Biochemist: The target is a class I SAM-dependent methyltransferase from the Terrabacteria group: MDEIRADFDRIARLSTRERWDHNNHYHRYLLKHAPRRCELALDIGCGAGEFTRLLAARSHRVLALDLSPEMIRIARQCSAGCTNIDYRVADVMQCALEEGAYDCIASIATWHHLPFAEIARKVRRAIRPGGGLLVLDLFQGSRADRVMSALAVPVNIGMRLVRGQGLRVPAEIRAAWDAHGRHDTYLTFAEVRRLCAAELPGAIIRRHFFWRYSLVWRKPAGDAG

The starting nanobody is: QVQLQESGGGLVQPGGSLRLSCAASGSISSLFSMGWYRQDPGKGRELVALILSDGFTRYAGSVKGRFTISRDNAKNTVYLEMSSLKPEDTAVYYCNASDFSVDPKETQFWGQGTQVTVSS

In silico complex, binder last:
């Protein structure tokens, strides 16, 4: 926990706006599957609030949680024009989520820090019948995934050049992300699928480049939890 | 620790009104949210109304316009004003308080439930 918080605090201090256009791509994908309008939404592991602000544009109220005080400070600064976001420093595993209260729960790059089955049950209970869950996170690559990722690097560099994007991530940001990855334990993609089948029946799980998956789940209208 | 005492349930005719009250004993953080849930036998609990610590309210679609949640922070009490009651509102109503403050102990509390019966 302290190492995870320290990693996010380091990333927060080093972050520059918009060098990570991969997140923007995935944010648009998740939003296509989000409810068009929400009364109340929850963002678990909100970071600097990029996705939180996108949720806020379609919500009456967004509650945004992050374990890092530095991330919350930056998120508040970046969201000064938003009056419908409530940012809180909190450990989602240590607090109660209001049962059936949320039209949408989203979590980006946070789920791998949490016990998967336990957080899945927690959000399943917290989402209203007919509401949705949006997760974007990392999984442990297989040998085949590592080979495919290695082959994709030249393509990704080429696509970035065509789009006029920079070839380099600032060294400090890269180093902070590398340190973060060394401290995390990831599930394999097969384990993610098995746990979702057990806890979130009907979830749509897609594999993306660089060991990422997305999880989209809609709670059945008659499901009490 | 914190305990929730519910009152105000009972038998009422269709179209009638009831006021449920839920008083919290003990210390509860100013950051807590409170809500009312209801449950038919053999089914899961359904959120009826929620009031967040900053006063934001949310209602189930089936009760919007008929029910009003409010809180009195001085008394640590939440109320549910129910009007235009219908037979489908018949259920056991439970009070809930949920606390996002950082204490790892119990951060969610439930009342014992109060029966509301709407029948002619």
């Amino acid at each position: 926990m302290d190492e995870i918080r320290a990693d996010f605090d380091r990333i927060a201090r080093l972050s520059t706006r918009e060098r990570w256009d991969h997140n923007n791509h995935y944010h648009r994908y998740l939003l296509k599957h989000a409810p068009r309008r929400c009364e109340l939404a929850l963002d678990i592991g909100c970071g600097a609030g990029e996705f939180t602000r996108l949720l806020a544009a379609r919500s009456h109220r967004v509650l945004a949680l992050d374990l890092s005080p530095e991330m919350i400070r930056i998120a508040r600064q970046c969201s000064a024009g938003c009056t419908n976001i409530d940012y809180r420093v909190a450990d989602v595993m240590q607090c109660a989520l209001e049962e059936g209260a949320y039209d949408c729960i989203a979590s980006i790059a946070t789920w791998h820090h949490l016990p998967f089955a336990e957080i899945a049950r927690k959000v399943r209970r917290a989402i209203r019948p007919g509401g949705g869950l949006l997760v974007l996170d990392l999984f442990q690559g297989s040998r085949a995934d590592r080979v495919m990722s290695a082959l994709a690097v030249p393509v990704n560099i080429g696509m970035r050049l065509v789009r006029g994007q920079g070839l380099r991530v600032p060294a400090e940001i890269r180093a902070a992300w590398d340190a973060h990855g060394r401290h995390d334990t990831y599930l394999t993609f097969a384990e993610v699928r098995r746990l979702c089948a057990a806890e979130l029946p009907g979830a749509i799980i897609r594999r993306h480049f660089f060991w990422r998956y997305s999880l989209v789940w809609r709670k059945p209208a008659g499901d009490a939890g | 620790q914190v305990q929730l005492q519910e009152s105000g349930g009972g038998l009422v005719q269709p179209g009638g009104s009831l006021r449920l009250s839920c008083a919290a004993s003990g210390s509860i953080s100013s950051l807590f949210s409170m809500g009312w849930y209801r449950q038919d036998p053999g089914k899961g609990r359904e959120l009826v109304a929620l009031i967040l610590s900053d006063g934001f309210t949310r209602y189930a679609g089936s009760v919007k316009g008929r029910f009003t949640i409010s809180r009195d922070n001085a008394k640590n009490t939440v109320y549910l004003e129910m009007s235009s009651l219908k037979p489908e509102d018949t259920a056991v109503y439970y009070c809930n308080a949920s606390d996002f403050s950082v204490d790892p102990k119990e951060t969610q509390f439930w009342g014992q439930g109060t029966q509301v019966t709407v029948s002619s």

Structural biologist: Every structure and outcome here is computed, with predictions standing in for measured affinities.

Biochemist: Numbering sequentially along each chain, the first candidate has threonine in place of Asp54, serine in place of Phe56 and lysine in place of Arg58, all in CDR2. What happens?

Structural biologist: On the target, Asp54 pairs with Arg61, Phe56 rests against His60 and Arg61, and Arg58 forms salt bridges with Glu39 and Asp103. Predicted affinity decreases sharply, and no reliable binding arrangement emerges. Losing the aromatic ring may matter, but the mutations cannot be separated.

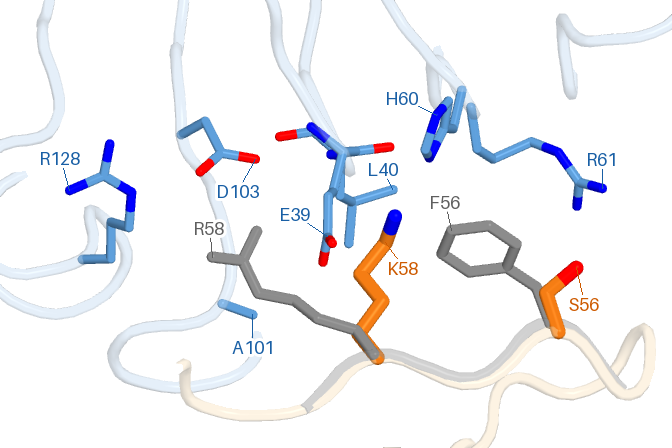
Lysine at 58 and serine at 56, overlaid on the earlier pose near target Glu39, His60, Arg61 and Asp103, with old side chains gray, new ones orange and target residues blue. Throughout, dashed lines are the polar contacts of just the one model drawn; the description keeps to bonds found in a majority of the models.

Biochemist: What about serine in place of Thr107, in CDR3?

Structural biologist: Thr107 hydrogen-bonds to the backbone of target Ala96. The candidate comes out ahead in the prediction and becomes the baseline. Serine keeps that bond, so the contacts leave the gain unexplained.

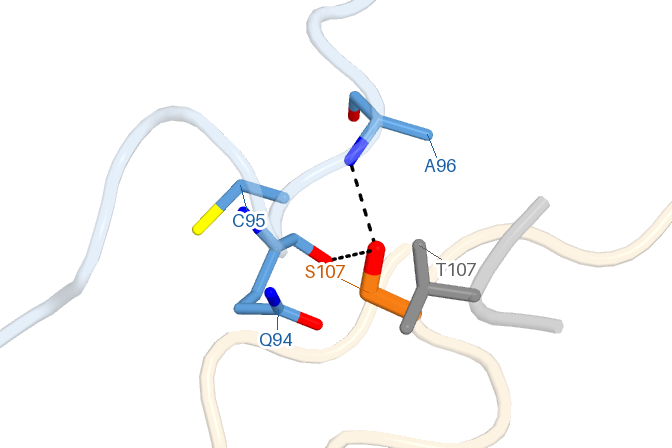
Serine at 107 beside target Gln94, Cys95 and Ala96.

Biochemist: And leucine in place of Val102, alanine in place of Pro104 and glutamate in place of Gln108?

Structural biologist: In this CDR3 stretch, Val102 has no steady partner, Pro104 grazes target Gln94, and Gln108 lies against target Ala96. Predicted affinity increases, and all three carry forward into the baseline. Leu102 reaches target Ala90 and Asp91, Glu108 adds a salt bridge to target Arg125, and Ala104 makes no lasting contact. The binder's Ser98 also gains a hydrogen bond to the Ala96 backbone. Longer reach and complementary charge could both contribute.

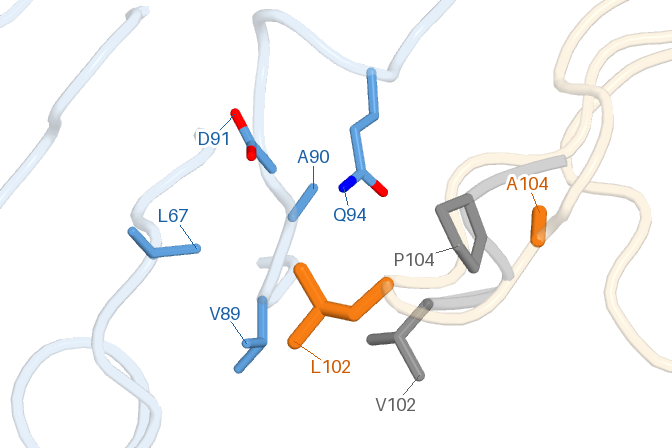
Leucine at 102 and alanine at 104 near target Ala90, Asp91 and Gln94.

Biochemist: Next is isoleucine in place of Leu102, threonine in place of Ser107 and glutamine in place of Glu108.

Structural biologist: Leu102 and Glu108 have the contacts just described, while Ser107 now bonds to the target backbone at Gln94 and Ala96 and touches Cys95. This comes out behind in the prediction. Threonine keeps those bonds, but isoleucine shifts to target Leu67, and both the Arg125 bridge and the binder's Ser98 bond disappear, plausibly explaining the decline.

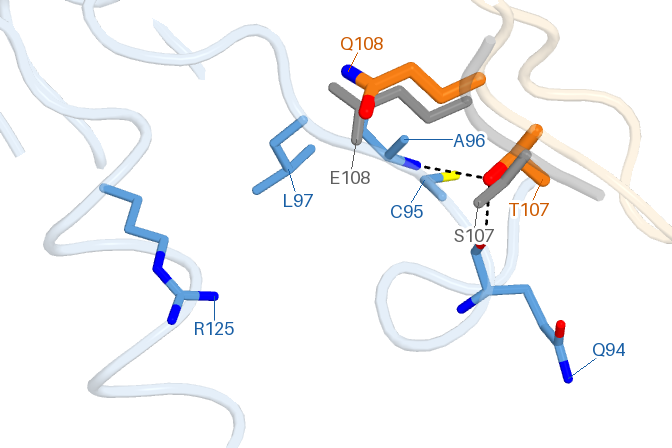
Threonine at 107 and glutamine at 108 near target Gln94, Ala96 and Arg125.

Biochemist: How about aspartate in place of Ser53, leucine in place of Phe100 and phenylalanine in place of Ser101?

Structural biologist: Ser53 hydrogen-bonds to target Arg88, Phe100 sits against target Leu63, Leu65, Cys95 and Leu97, and Ser101 has no regular partner. Predicted affinity decreases greatly. With no dependable placement for the nanobody, the cause is unclear.

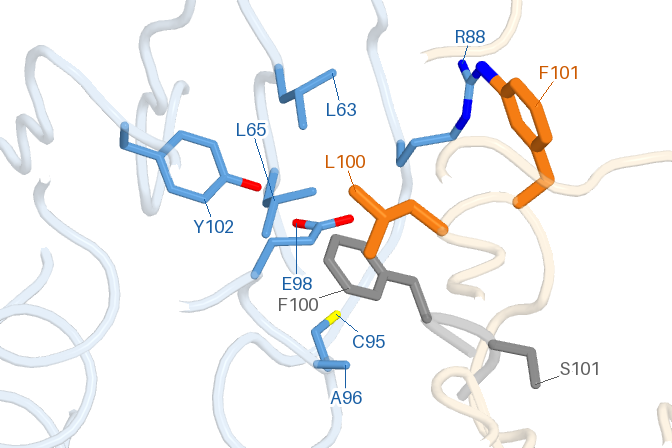
Leucine at 100 and phenylalanine at 101 near target Leu63, Leu65 and Cys95.

Biochemist: Take glycine in place of Ser98, serine in place of Phe100 and arginine in place of Leu102.

Structural biologist: These supply a bond to the target's Ala96 backbone, cover its leucine-rich patch and touch its Ala90 and Asp91, respectively. The candidate falls far behind in the prediction. Gly98 and Ser100 only brush the target, and Arg102 bonds to the backbone of target Leu67. The binder's Asp99 gains a backbone bond, but lost hydrophobic packing probably outweighs it.

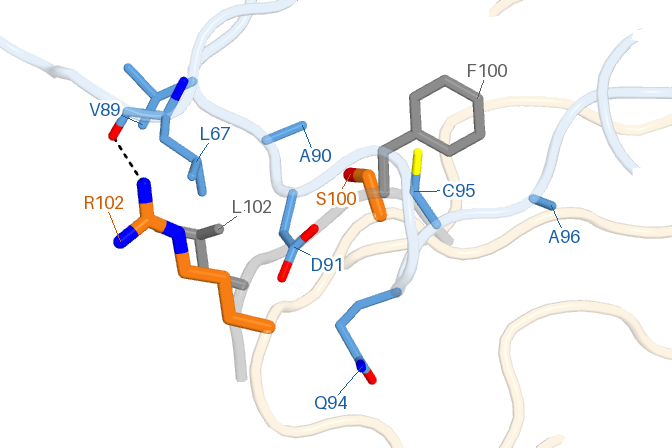
Serine at 100 and arginine at 102 near target Leu67, Asp91 and Cys95.

Biochemist: What of aspartate in place of Leu50, lysine in place of Arg58 and phenylalanine in place of Tyr59?

Structural biologist: Leu50 skims target Leu40, Glu98 and Ala101, Arg58 holds its two salt bridges, and Tyr59 grazes target Glu39. There is a large decrease in predicted affinity, with no settled complex. Aspartate might be repelled by target Glu98, though it is not tested alone.

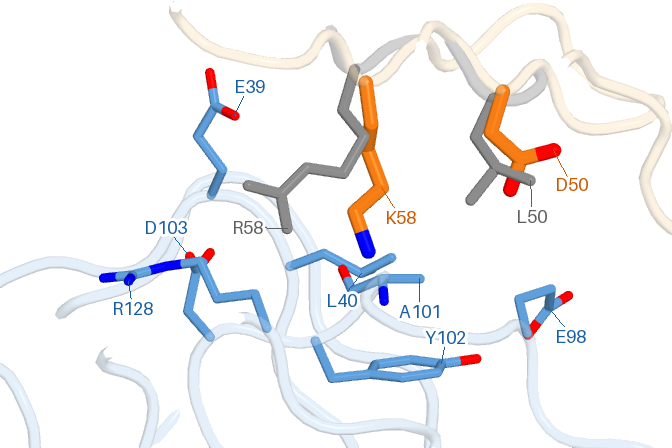
Lysine at 58 and aspartate at 50, overlaid on the earlier pose near target Glu39, Glu98 and Asp103.

Biochemist: Suppose we have isoleucine in place of Leu102, serine in place of Ala104 and glutamine in place of Glu108.

Structural biologist: Leu102 touches target Ala90 and Asp91, Ala104 has no partner, and Glu108 pairs with target Arg125. This lands far behind in the prediction. Isoleucine retains only Ala90, serine finds no partner, and the salt bridge and the binder's Ser98 bond vanish again. Those losses likely contribute, without explaining why this drop exceeds the earlier one with Ile102 and Gln108.

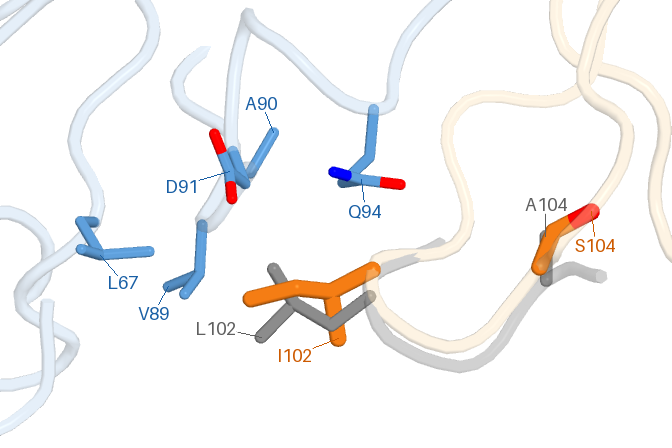
Isoleucine at 102 and serine at 104 near target Ala90, Asp91 and Gln94.

Biochemist: And threonine in place of Phe32, proline in place of Leu50 and aspartate in place of Leu52?

Structural biologist: Phe32, in CDR1, lies against target Leu63, Arg88 and Glu98, and both leucines lightly touch target Leu40 and Glu98. Predicted affinity decreases steeply, and the docking is uncertain. Proline could distort the binder's strand, or aspartate could repel Glu98.

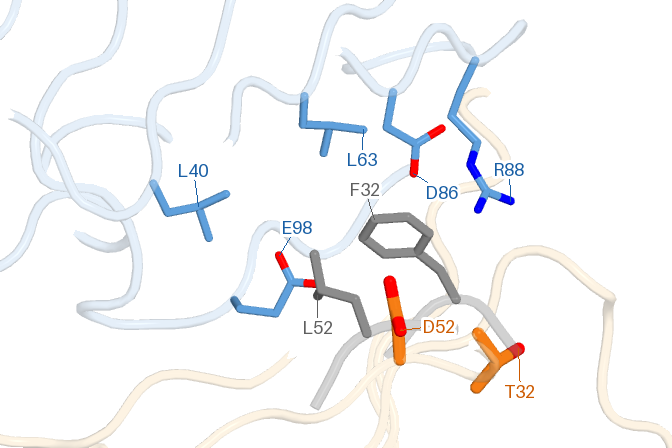
Threonine at 32 and aspartate at 52, overlaid on the earlier pose near target Leu63, Arg88 and Glu98.

Biochemist: What does leucine in place of Phe56 do alone?

Structural biologist: The ring rests against target Leu40, His60 and Arg61. The prediction puts this candidate far behind, without a trustworthy pose. Leucine is hydrophobic too, so the ring's flat shape seems to matter.

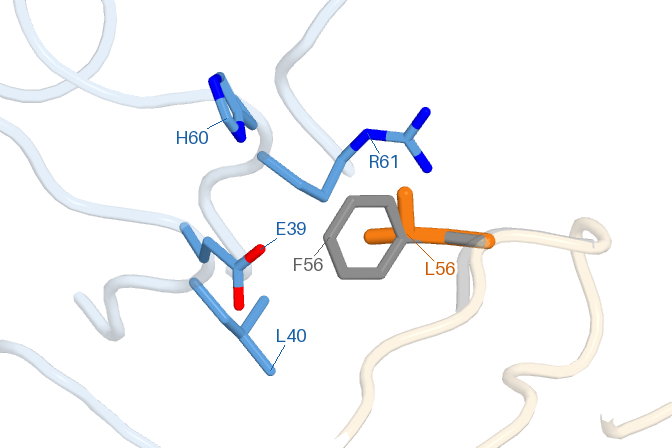
Leucine at 56, overlaid on the earlier pose near target Leu40, His60 and Arg61.

Biochemist: Now asparagine in place of Phe32, lysine in place of Arg58 and leucine in place of Phe100.

Structural biologist: Phe32 meets target Leu63, Arg88 and Glu98, Arg58 pairs with target Glu39 and Asp103, and Phe100 covers the leucine-rich patch. Predicted affinity is about level, so the baseline stays. Asparagine hydrogen-bonds to Arg88 and Glu98, lysine preserves both bridges, and leucine still touches target Leu63 and Cys95. This suggests that Lys58 and Leu100 do not, by themselves, explain the earlier drops.

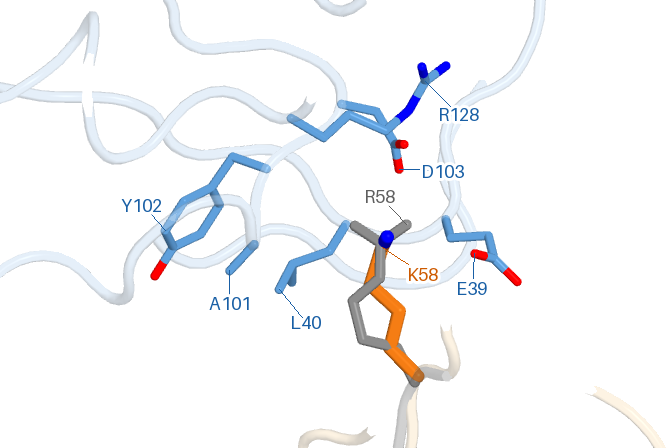
Lysine at 58 near target Glu39, Leu40 and Asp103.

Biochemist: How about tyrosine in place of Ser33, tyrosine in place of Phe56 and asparagine in place of Ser98?

Structural biologist: Ser33 hydrogen-bonds to target Glu98, Phe56 leans on target Leu40, His60 and Arg61, and the binder's Ser98 bonds to the target's Ala96 backbone. Predicted affinity decreases heavily, leaving no credible pose. Every replacement is larger, so crowding is possible.

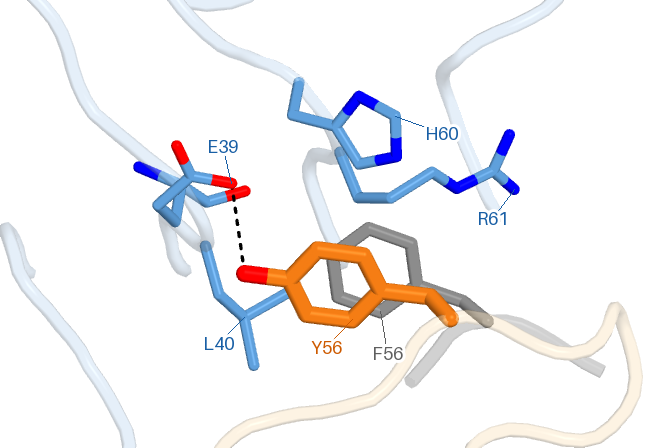
Tyrosine at 56 near target Leu40, His60 and Arg61.

Biochemist: And just lysine in place of Ser33?

Structural biologist: That serine sits against target Glu98 and hydrogen-bonds to it. Lysine comes out far behind in the prediction, with no well-defined complex. Despite the complementary charge, a long side chain may not fit, which could also apply to tyrosine here.

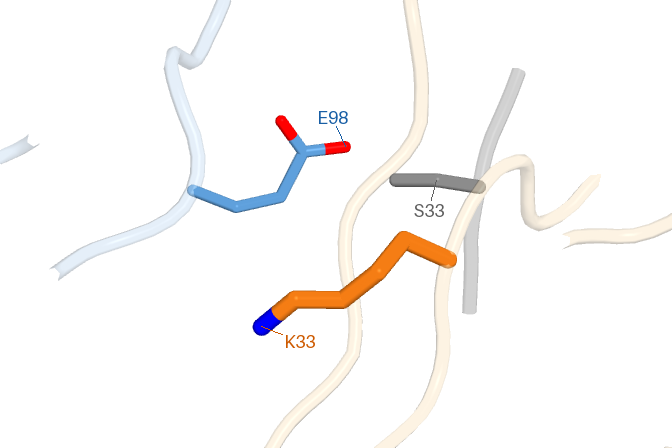
Lysine at 33 beside target Glu98.

Biochemist: Consider asparagine in place of Phe32, serine in place of Asp54 and leucine in place of Phe100.

Structural biologist: Both rings touch target Leu63 among other residues, and Asp54 pairs with target Arg61 while sitting near the like-charged target Asp86. Predicted affinity is essentially unchanged, and the baseline stands. On the target, asparagine bonds to Glu98, serine bonds to Asp86, and leucine meets Arg88 and Cys95. Relief of repulsion may offset the lost bridge.

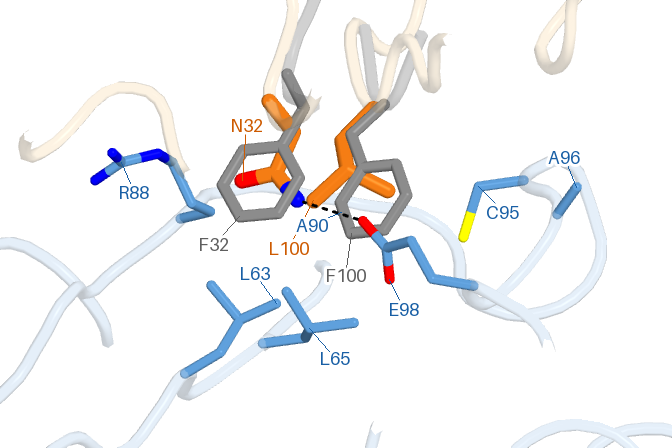
Leucine at 100 and asparagine at 32 near target Arg88, Cys95 and Glu98.

Biochemist: What about glycine in place of Leu50, threonine in place of Ser98 and valine in place of Ser107?

Structural biologist: Leu50 makes only light contact, while both serines bond to the target backbone around Ala96. The candidate finishes far behind in the prediction, and its placement is unreliable. Valine cannot form that side-chain bond, though the other mutations may contribute.

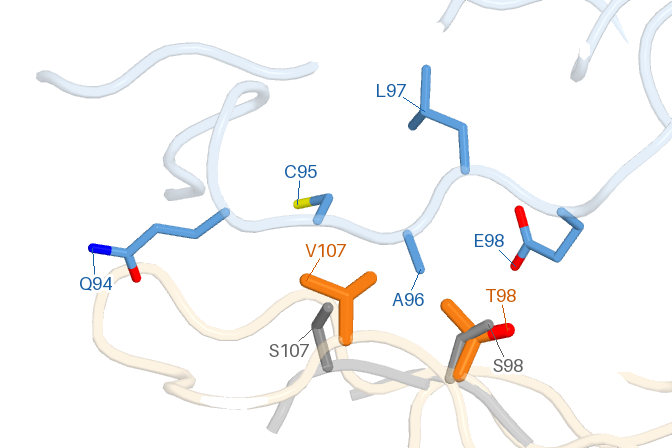
Valine at 107 and threonine at 98, overlaid on the earlier pose near target Gln94, Cys95 and Ala96.

Biochemist: And aspartate in place of Glu108?

Structural biologist: Glu108 touches target Ala96 and pairs with target Arg125. Predicted affinity decreases. Aspartate keeps the Ala96 contact but loses the bridge, apparently being too short.

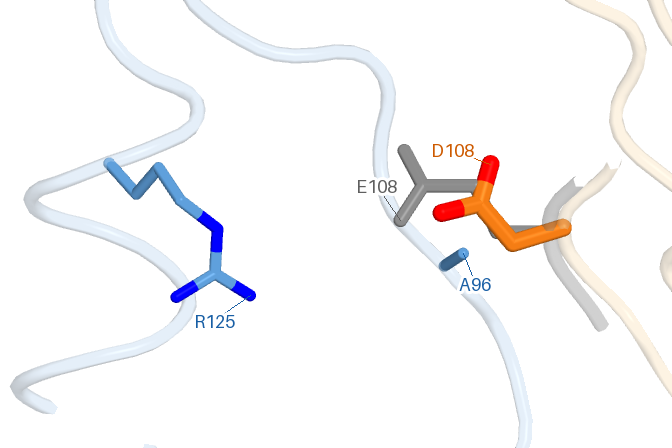
Aspartate at 108 near target Ala96 and Arg125.

Biochemist: Which design is best overall?

Structural biologist: The baseline with Leu102, Ala104, Ser107 and Glu108, which has a confidently modelled interface and is far ahead of the start in the prediction: QVQLQESGGGLVQPGGSLRLSCAASGSISSLFSMGWYRQDPGKGRELVALILSDGFTRYAGSVKGRFTISRDNAKNTVYLEMSSLKPEDTAVYYCNASDFSLDAKESEFWGQGTQVTVSS

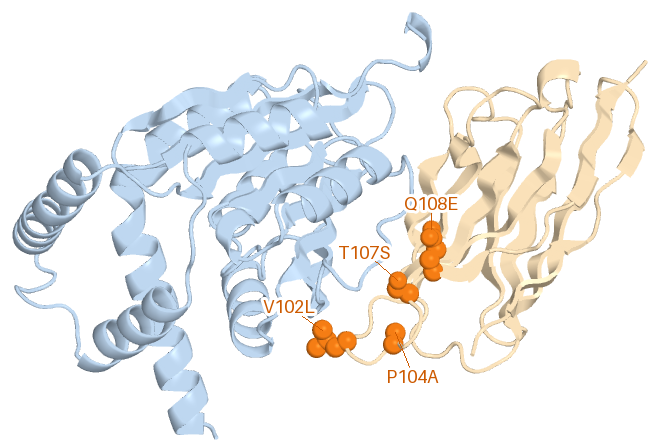
The final complex, with the target pale blue, the binder pale orange and side chains differing from the start as orange spheres.

Biochemist: What does this target want from a binder?

Structural biologist: In CDR3, the predictions favor a sizeable hydrophobic residue at 100 against target Leu63 and Cys95, leucine at 102, serines at 98 and 107 bonding to the target backbone, and glutamate at 108 reaching target Arg125. Elsewhere they favor a small hydrogen-bonding residue at 33, phenylalanine at 56, and a positive charge at 58 for target Glu39 and Asp103. The framework's Tyr37 and Arg45 engage target Glu99, but are never varied. Positions 32 and 54 accept asparagine and serine in the combinations tried.

The predictions argue against lysine at 33, leucine at 56 and aspartate at 108, each tested alone. Replacing Leu50 or shrinking Phe100 to serine also looks risky, though that evidence comes only from combined mutations.